Designing an Antibody Against a Sutterella PIN-Family Protein

An antibody that grips this site must satisfy two kinds of chemistry at once. The target's surface offers a greasy, aromatic patch (Phe39, Phe40, Trp41 and Phe79), yet charged residues (Lys42, Lys50, Glu54 and Glu84) lie close by, and a small loop at Gly80 to Ser82 presents mostly backbone. Side chains that suit one part may be wasted or repelled a few residues away. The target is a putative toxin component of a toxin-antitoxin system, PIN family, from Sutterella; the binder is an antibody Fv, a paired heavy-chain and light-chain variable domain. Every structure here, and every gain, loss or neutral result, is a computational estimate, not a measurement. Residues are numbered sequentially along each chain.

Target sequence: MISPRLHAAAAELASRTIPGEGFQTPHIVLDTHIVMECFFWKDGKAMPLKAAIESGRIRLAASRDAFLELAGVLSRPQFGLSEEAVEAILRHTAQFSDFASPELLESAAEGISVRCRDPEDQKFLTLAGAAKARALVTRDRLLFKATKKMRRAGIEPASPESLPEILPDLFGG
Starting design: VH: EVQLQQSGVELVRAGSSVKMSCKASGYTFDNYILNWVKQRPGQGLEWIGYNLPQYDVTTYNEKFKGKTTLTVDKSSNTAYMQLRSLTSEDSAVYFCARWAVTRRGIITDYWGQGTTLTVSS VL: DIQMTQIPSSLSASLGDRVSISCRASQDIDDTLNWYQQKPDGTIKLLIYFTSNLYSGVPSRFSGSGSGTDYSLTISNLEQEDIATYFCQQGYRFPLTFGGGTKLEIK

Co-folded model of the target and the binder:
């Protein structure tokens, strides 16, 4: 459970949404662990993706629930982060993110045909559909086993290291 | 190679302040957490606090909150620790150390050589 | 705060011996236990992380084990370079806390 401060910060950051037609720049969705790899763990395999995001070549599609999950994971005691540190990472991530409205997410949830086995991951599938994201970046092997179903729903699964091959135009190629 | 080079030995009077440094090289300074640890003889090791340079965040162990100020200069890849109102209890070796964060938690993978502080009365 | 108790506080052994150092946490730390070596010149290096994983470059004669609240560091085939003080440290809950140390001497 996250503090009232962090809950309020996530809600504030998610309050300025864009409509569906506003998702015209290249957008991707990151699951929570990929956000951690880019902006907390600084995983070397995710550094090209981090650079593409921070340069503005790729925008993140986000939602309130995704940011609440991020705040919760960052707040786990084994990571040793103060509330101030967690909030700073949320704000950093938000500056590269465009937030889908609740109405857009509800419509996308009703229209999406693919369901993942982990209900906590379903919000990322819905978000990818809502934003018409070029990819959903994850390392979840269960999502990759469903690649065919995801592609039929218009969602391209990728890992940080495979994404430049899938979307070379966003990485200079 | 990762290196944390700390400033030299300090001999200071009780009641004064001291500022010591930790210069980092061999990695991207902004991407890692830099910690400070105190070692008094017979007292073991105590964690003081950290800087998170990318986000300009400083976090303190409550025990040290009124005693220390931790800052960074990102342009020179240098972290600083200032100790104020020095007493004999502050005589110790002080280490800076880098945190690596993993999916399971935190490890301290690189340590500076330590700065010895002696507070005279 | 989680209290970390190391036993023994000092240890004397012969070259080639096998020695073990005990570390107990005041609560379950879910295997989040690290070991550090401090050489006589004062330098500190990571030996073992998350109970049993050897850090890069650490000789295989070092090993770690344990779970819950009870952990140990074992040094097999003791060598002269192993003269040091050894510290355990929990990384489970903030603030990070260390054991009191074990000073290892060679007879």
């Amino acid at each position: 459970m996250i503090s009232p401060r962090l809950h309020a910060a996530a809600a504030e950051l998610a309050s300025r949404t864009i409509p569906g037609e506003g998702f015209q720049t290249p957008h991707i969705v990151l699951d929570t662990h990929i956000v951690m790899e880019c902006f907390f763990w600084k995983d070397g395999k995710a550094m090209p993706l981090k650079a593409a995001i921070e340069s503005g070549r790729i925008r993140l599609a986000a939602s309130r629930d995704a940011f609440l999950e991020l705040a919760g994971v960052l707040s786990r005691p084994q990571f040793g982060l103060s509330e101030e540190a967690v909030e700073a990472i949320l704000r950093h991530t938000a500056q590269f993110s465009d937030f889908a409205s609740p109405e857009l997410l509800e419509s996308a949830a009703e229209g999406i045909s693919v369901r993942c086995r982990d209900p906590e991951d379903q919000k990322f599938l819905t978000l990818a559909g809502a934003a018409k994201a070029r990819a959903l970046v994850t390392r979840d092997r269960l999502l990759f086993k469903a690649t065919k179903k995801m592609r039929r729903a218009g969602i391209e699964p990728a890992s940080p290291e495979s994404l430049p091959e899938i979307l070379p135009d966003l990485f200079g190629g | 190679e990762v290196q944390l080079q700390q400033s030299g030995v300090e001999l200071v009077r009780a009641g004064s302040s001291v500022k010591m440094s930790c210069k980092a090289s061999g990695y991207t300074f902004d991407n890692y957490i830099l910690n400070w640890v105190k070692q008094r003889p017979g007292q073991g090791l105590e964690w003081i606090g950290y800087n998170l340079p990318q986000y300009d965040v400083t976090t303190y162990n409550e025990k040290f909150k009124g005693k220390t100020t931790l800052t960074v200069d990102k342009s020179s890849n240098t972290a600083y620790m200032q100790l104020r109102s020095l007493t004999s209890e502050d005589s110790a070796v002080y280490f800076c150390a880098r945190w690596a964060v993993t999916r399971r938690g935190i490890i301290t993978d690189y340590w500076g050589q330590g700065t010895t502080l002696t507070v005279s009365s | 705060d989680i209290q970390m108790t190391q036993i023994p506080s000092s240890l004397s052994a012969s070259l080639g011996d096998r020695v073990s150092i005990s570390c107990r946490a005041s609560q379950d730390i879910d295997d989040t236990l690290n070991w550090y070596q401090q050489k006589p010149d004062g330098t500190i290096k990571l030996l073992i992380y998350f109970t049993s994983n050897l850090y890069s470059g650490v000789p295989s004669r070092f090993s770690g084990s344990g779970s819950g609240t009870d952990y140990s560091l074992t040094i097999s085939n003791l060598e002269q370079e192993d003269i040091a003080t050894y510290f355990c440290q929990q990384g489970y809950r903030f603030p990070l806390t260390f054991g009191g140390g074990t000073k290892l001497e060679i007879k």

Each candidate below is compared with the best design so far, which at first is the starting design.

1. Variant heavy-chain Y55D, scored against the target: a predicted loss in affinity. The best design so far stays unchanged. Tyr55, in CDR-H2, hydrogen-bonds through its side chain to the backbone of target Phe39 and packs against target Ala88, Ile89 and His92. Asp55 keeps only Ala88. Heavy-chain Arg103 gains a salt bridge with target Asp43, but this does not rescue the prediction. A likely reason is that a small, charged side chain covers a greasy surface poorly.

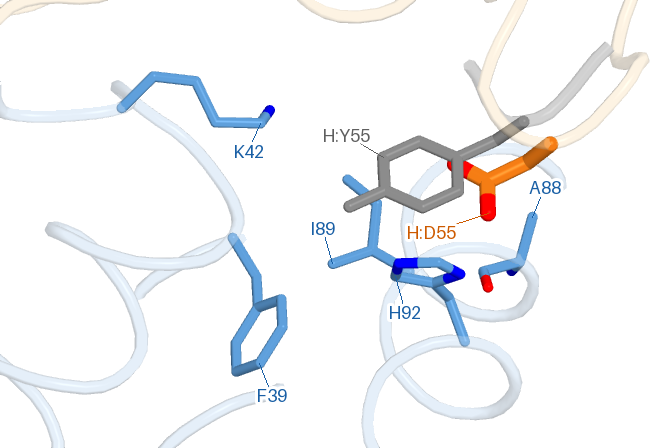
Heavy-chain Y55D, with the old side chain in gray, the new one in orange and target residues Phe39, Lys42, Ala88, Ile89 and His92 in blue. The close-ups each come from a single predicted structure, whose polar contacts are dashed; the text goes by what most predictions agree on, which may be fewer bonds.

2. Here light-chain F94K is examined. Predicted binding to the target is essentially unaffected by it, and the mutation is not carried forward. Phe94, in CDR-L3, rests on target Gly80. Lys94 only grazes Gly80, Leu81 and Ser82. Glycine offers an aromatic ring little side-chain surface, so perhaps not much was at stake.

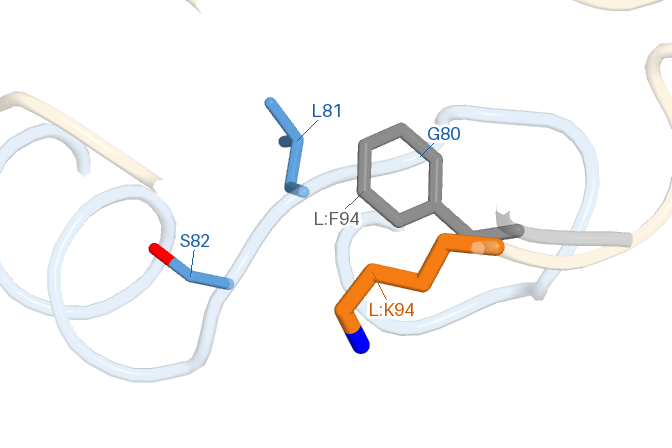
Light-chain F94K beside target residues Gly80, Leu81 and Ser82.

3. Heavy-chain N31Q and Y50V together weaken predicted binding, and the best design so far is kept. In CDR-H1, Asn31 packs against target Lys42, whereas Gln31 moves to target Met47. In CDR-H2, Tyr50 packs on target Gly80 and hydrogen-bonds to the backbone of Gly80 and Ser82; Val50 has no steady contact. Valine's side chain cannot hydrogen-bond, which may explain part of the loss, though the pair does not separate the two effects.

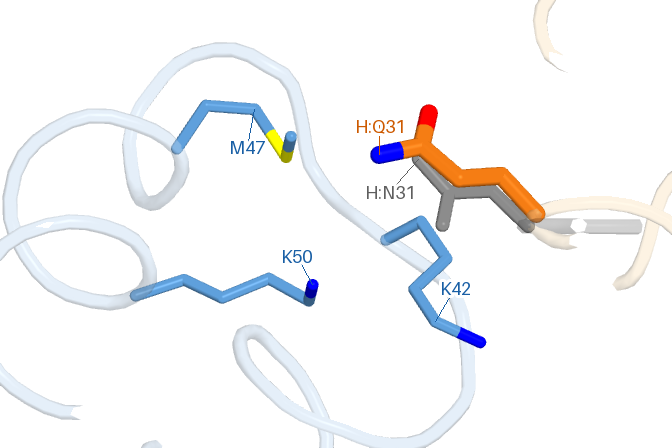
Heavy-chain N31Q near target residues Lys42, Met47 and Lys50.

4. Variant heavy-chain Y55V plus I106H, scored against the target: no clear change in predicted affinity. The pair is set aside. Val55 loses tyrosine's hydrogen bond to Phe39 but still packs on target Ala88, Ile89 and His92. In CDR-H3, Ile106 packs on target Phe79, while His106 merely brushes Gln78. Heavy-chain Leu52 and Gln54 pick up contacts with Ile89 and His92. Valine's retained greasy contact may help offset what is lost.

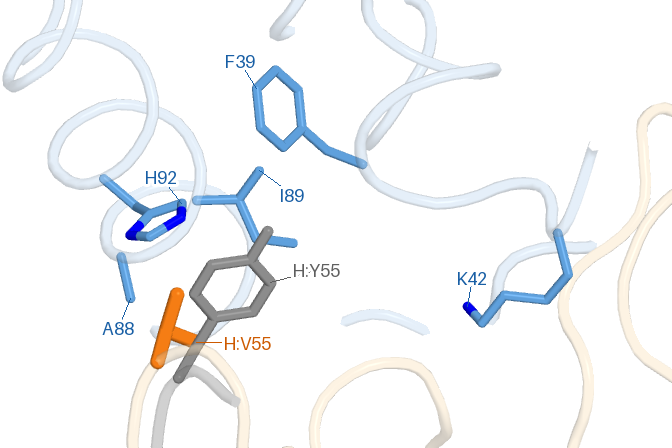
Heavy-chain Y55V with target residues Phe39, Lys42, Ala88, Ile89 and His92.

5. Here heavy-chain Y50L and R103Y are examined. Predicted binding to the target is diminished by the pair, so neither is carried forward. Leu50, like Val50 before it, makes no steady contact and cannot replace tyrosine's hydrogen bonds. In CDR-H3, Arg103 packs on target Trp41 but lies near the like-charged Arg139; Tyr103 keeps Trp41, adds His33 and removes the charge clash. The missing Tyr50 bonds may outweigh that benefit, but the pair cannot prove it.

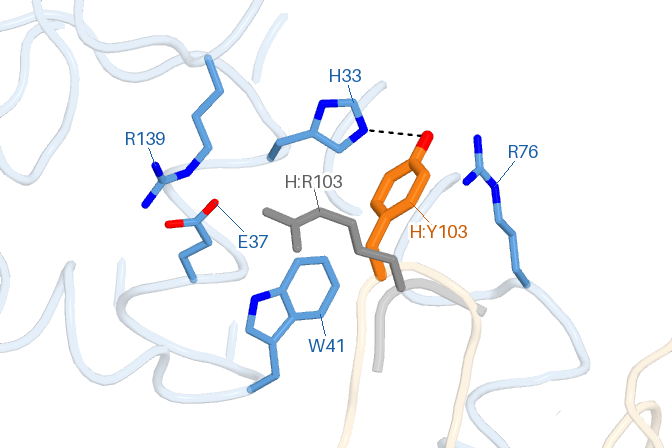
Heavy-chain R103Y with target residues His33, Glu37, Trp41, Arg76 and Arg139.

6. Heavy-chain R103P and light-chain G91S together improve predicted binding, and this candidate becomes the best design so far. Pro103 still packs on target Trp41, without arginine's positive charge beside target Arg139. Light-chain position 91, in CDR-L3, barely reaches Gln78 before or after. Light-chain Phe94 also gains packing on Phe79. Relief of charge repulsion is a plausible contributor, although the two mutations are not tested apart.

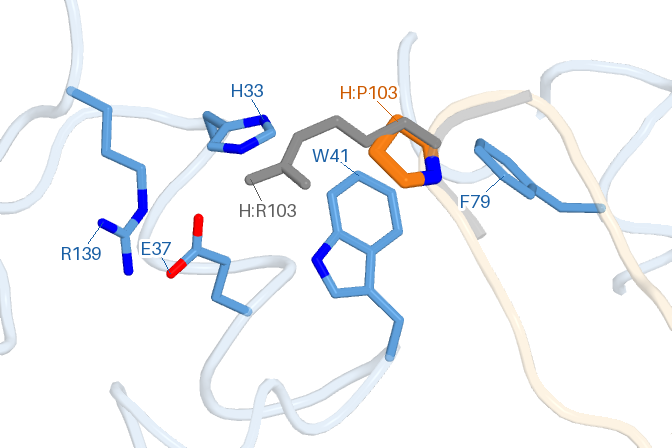
Heavy-chain R103P with target residues His33, Glu37, Trp41, Phe79 and Arg139.

7. Variant heavy-chain V101S, scored against the target: a predicted gain in affinity. It becomes the best design so far. Val101, in CDR-H3, packs on target Phe40, Trp41 and Phe79; Ser101 keeps the first two. Light-chain Phe94 also loses Phe79, while heavy-chain Leu52 gains Leu81. Trading a greasy side chain for a small polar one beside aromatics would not obviously help, and these contacts do not explain the gain.

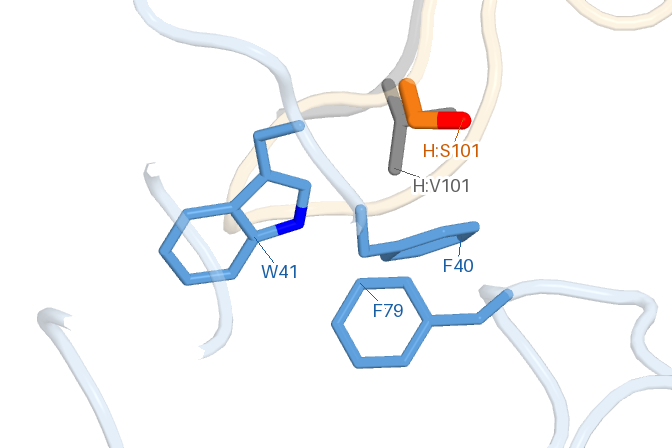
Heavy-chain V101S with target residues Phe40, Trp41 and Phe79.

8. Here heavy-chain T102K and R104L, both in CDR-H3, are examined. Predicted binding to the target is greatly diminished by the pair, and the best design so far stands. Thr102 hydrogen-bonds to target Trp41 through its own backbone; Lys102 only skims that residue. Arg104 has slight contact with Gln78, and Leu104 has none that lasts. The whole modelled pose shifts: heavy-chain Tyr32 gains a bond to the backbone of Lys42, but Tyr50 loses both of its bonds to the Gly80 to Ser82 loop. That disruption may underlie the loss, with neither mutation singled out.

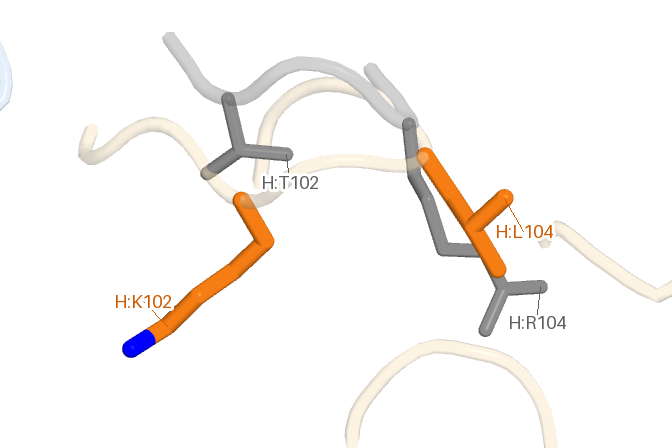
Heavy-chain T102K and R104L, with the old binder laid onto the new pose and no target residue close enough to be drawn.

9. Heavy-chain Q54E and light-chain T32L together improve predicted binding, and both are carried forward in the best design so far. In CDR-H2, Gln54 hydrogen-bonds to target Lys42, Glu54 and His92. The replacement glutamate forms salt bridges with target Lys42 and Lys50, despite sitting near the target's own Glu54. In CDR-L1, Thr32 has no steady contact, while Leu32 packs on Gln78. Opposite charges meeting the two lysines may help, though T32L could share the credit.

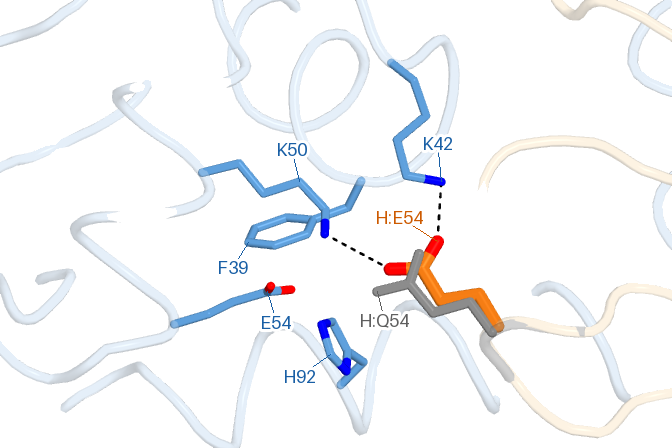
Heavy-chain Q54E with target residues Phe39, Lys42, Lys50, Glu54 and His92.

10. Variant light-chain S91M, scored against the target: no clear change in predicted affinity. The best design so far keeps Ser91. Ser91 grazes target Gln78, and Met91 grazes Pro77 instead. Around it, light-chain Leu32 gains Pro77 and heavy-chain Trp99 gains Gly80, but the backbone hydrogen bonds of heavy-chain Thr102 to Trp41 and light-chain Tyr92 to Gln78 disappear. The gains and losses may roughly cancel.

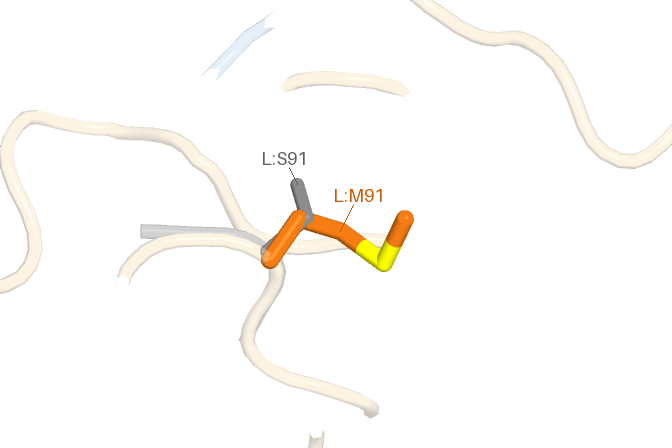
Light-chain S91M, with the old binder laid onto the new pose and no target residue close enough to be drawn.

11. Here heavy-chain I33L and V57L are examined. Predicted binding to the target is greatly diminished by the pair, which is dropped. In CDR-H1, Ile33 lightly touches target Phe40 and Leu81; Leu33 has no steady contact. In CDR-H2, Leu57 packs on Glu84 and Ala85 just as Val57 does. Nearby, however, Thr59 loses its hydrogen bond to Ser82. That lost polar contact may contribute, but the responsible mutation cannot be identified.

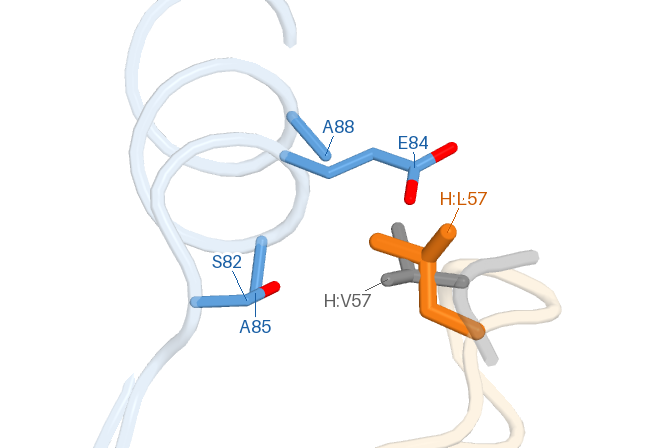
Heavy-chain V57L with target residues Ser82, Glu84, Ala85 and Ala88.

12. Heavy-chain P53I and W99Q together improve predicted binding, and the best design so far now includes both. Position 53, in CDR-H2, has no steady target contact with either residue. In CDR-H3, Trp99 grazes Gly80, and Gln99 grazes Phe79. Heavy-chain Leu52 gains Ala85 and light-chain Phe94 regains Gly80, while Tyr50 loses its bond to Ser82. With such a mixed exchange, the contacts do not clearly explain the gain.

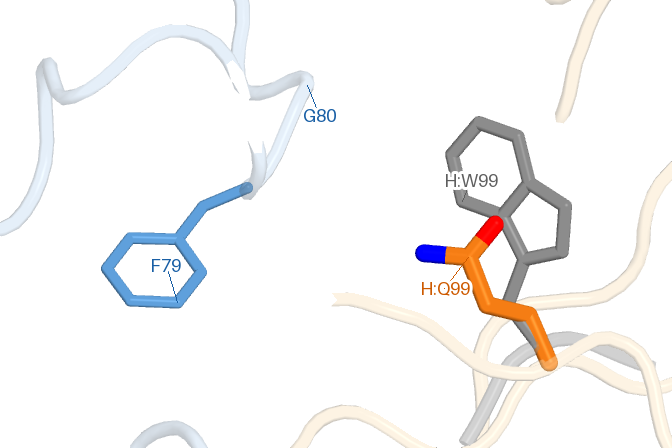
Heavy-chain W99Q with target residues Phe79 and Gly80.

13. Variant heavy-chain V57L plus T59G, scored against the target: a predicted loss in affinity. Neither mutation is kept. Leu57 again holds Glu84 and Ala85. Thr59 hydrogen-bonds to target Ser82, whereas Gly59 has no steady contact. Elsewhere, heavy-chain Glu54 loses its salt bridge with Lys50 and Tyr55 its bond to Phe39. Glycine has no side chain to hold Ser82, which probably contributes.

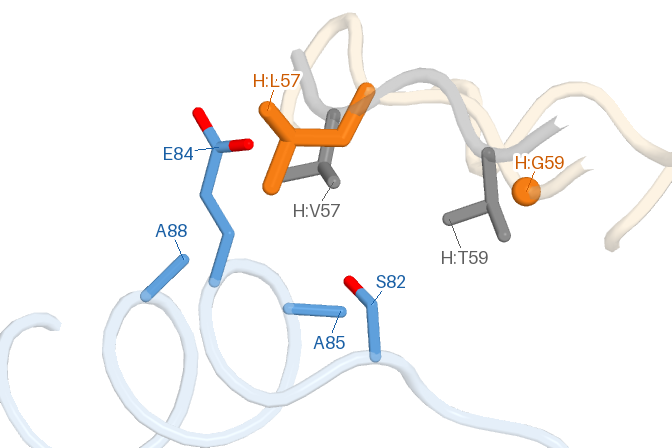
Heavy-chain V57L and T59G with target residues Ser82, Glu84, Ala85 and Ala88.

14. Here light-chain Y92R and R93L, both in CDR-L3, are examined. Predicted binding to the target is essentially unaffected by the pair, and the best design so far is retained. Tyr92 shares a backbone-to-backbone hydrogen bond with target Gln78; Arg92 only brushes Pro77 and Gln78. Leu93 packs on Pro77, as Arg93 does. That preserved contact may soften the loss of the backbone bond.

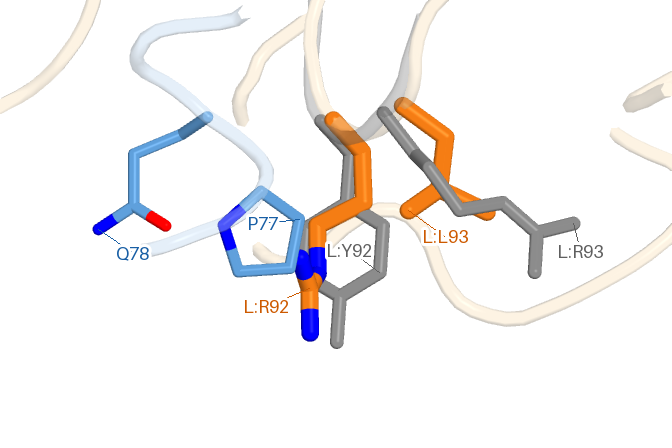
Light-chain Y92R and R93L with target residues Pro77 and Gln78.

15. Heavy-chain S101G and G105A together greatly weaken predicted binding, and the best design so far is unchanged. Ser101 packs on target Phe40 and Trp41, but Gly101 only skims Trp41. Ala105 gains packing on Gln78, where Gly105 had slight contact. Thr102 also loses its backbone bond to Trp41. Removing the side chain at 101 leaves less to cover the aromatics, a likely but unisolated cause.

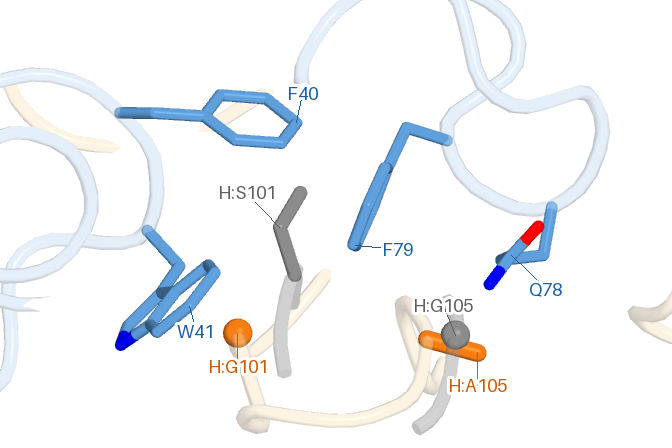
Heavy-chain S101G and G105A with target residues Phe40, Trp41, Gln78 and Phe79.

The overall best is therefore the candidate from paragraph 12, with a large predicted gain over the starting design. It carries heavy-chain P53I, Q54E, W99Q, V101S and R103P, and light-chain T32L and G91S.

Final design: VH: EVQLQQSGVELVRAGSSVKMSCKASGYTFDNYILNWVKQRPGQGLEWIGYNLIEYDVTTYNEKFKGKTTLTVDKSSNTAYMQLRSLTSEDSAVYFCARQASTPRGIITDYWGQGTTLTVSS VL: DIQMTQIPSSLSASLGDRVSISCRASQDIDDLLNWYQQKPDGTIKLLIYFTSNLYSGVPSRFSGSGSGTDYSLTISNLEQEDIATYFCQQSYRFPLTFGGGTKLEIK

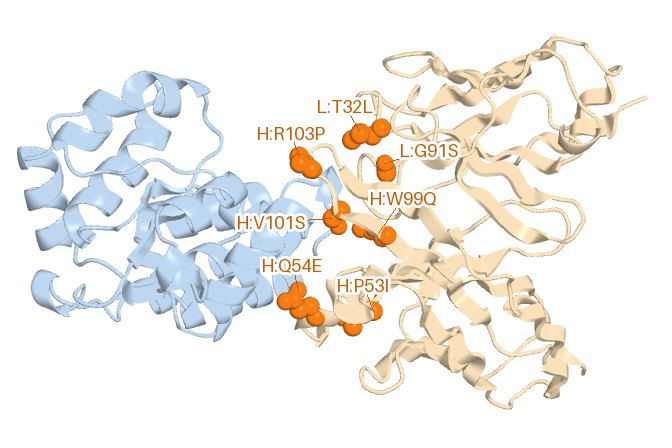
The whole final complex, with the target in pale blue, the binder in pale orange and the side chains that differ from the start as orange spheres.

What does this target want from a binder? The predictions favor a heavy-chain-led interface. At heavy-chain 50 they favor tyrosine, which can hydrogen-bond to the Gly80 to Ser82 loop; both greasy replacements fare worse, though always with a partner mutation. At 55, a side chain that packs on Ala88, Ile89 and His92 suits the site. Tyrosine does this, valine seems tolerable, and aspartate is a poor choice. At 54, an acid facing Lys42 and Lys50 looks favorable, and at 59, threonine's bond to Ser82 appears worth keeping.

In CDR-H3, the predictions favor a small side chain at 101, but not bare glycine, and an uncharged residue at 103, away from Arg139's positive charge. Proline is the version found in a winning pair. Changing 102 and 104 together is best avoided. So is leucine at 57, which appears in two losing pairs, although its own contacts look sound.

The light chain plays a more forgiving part. Leucine at 32 adds packing on Gln78, while positions 91 to 94 tolerate several changes with little predicted effect. Contact alone is an imperfect guide, since two of the predicted gains have no clear explanation in the contacts.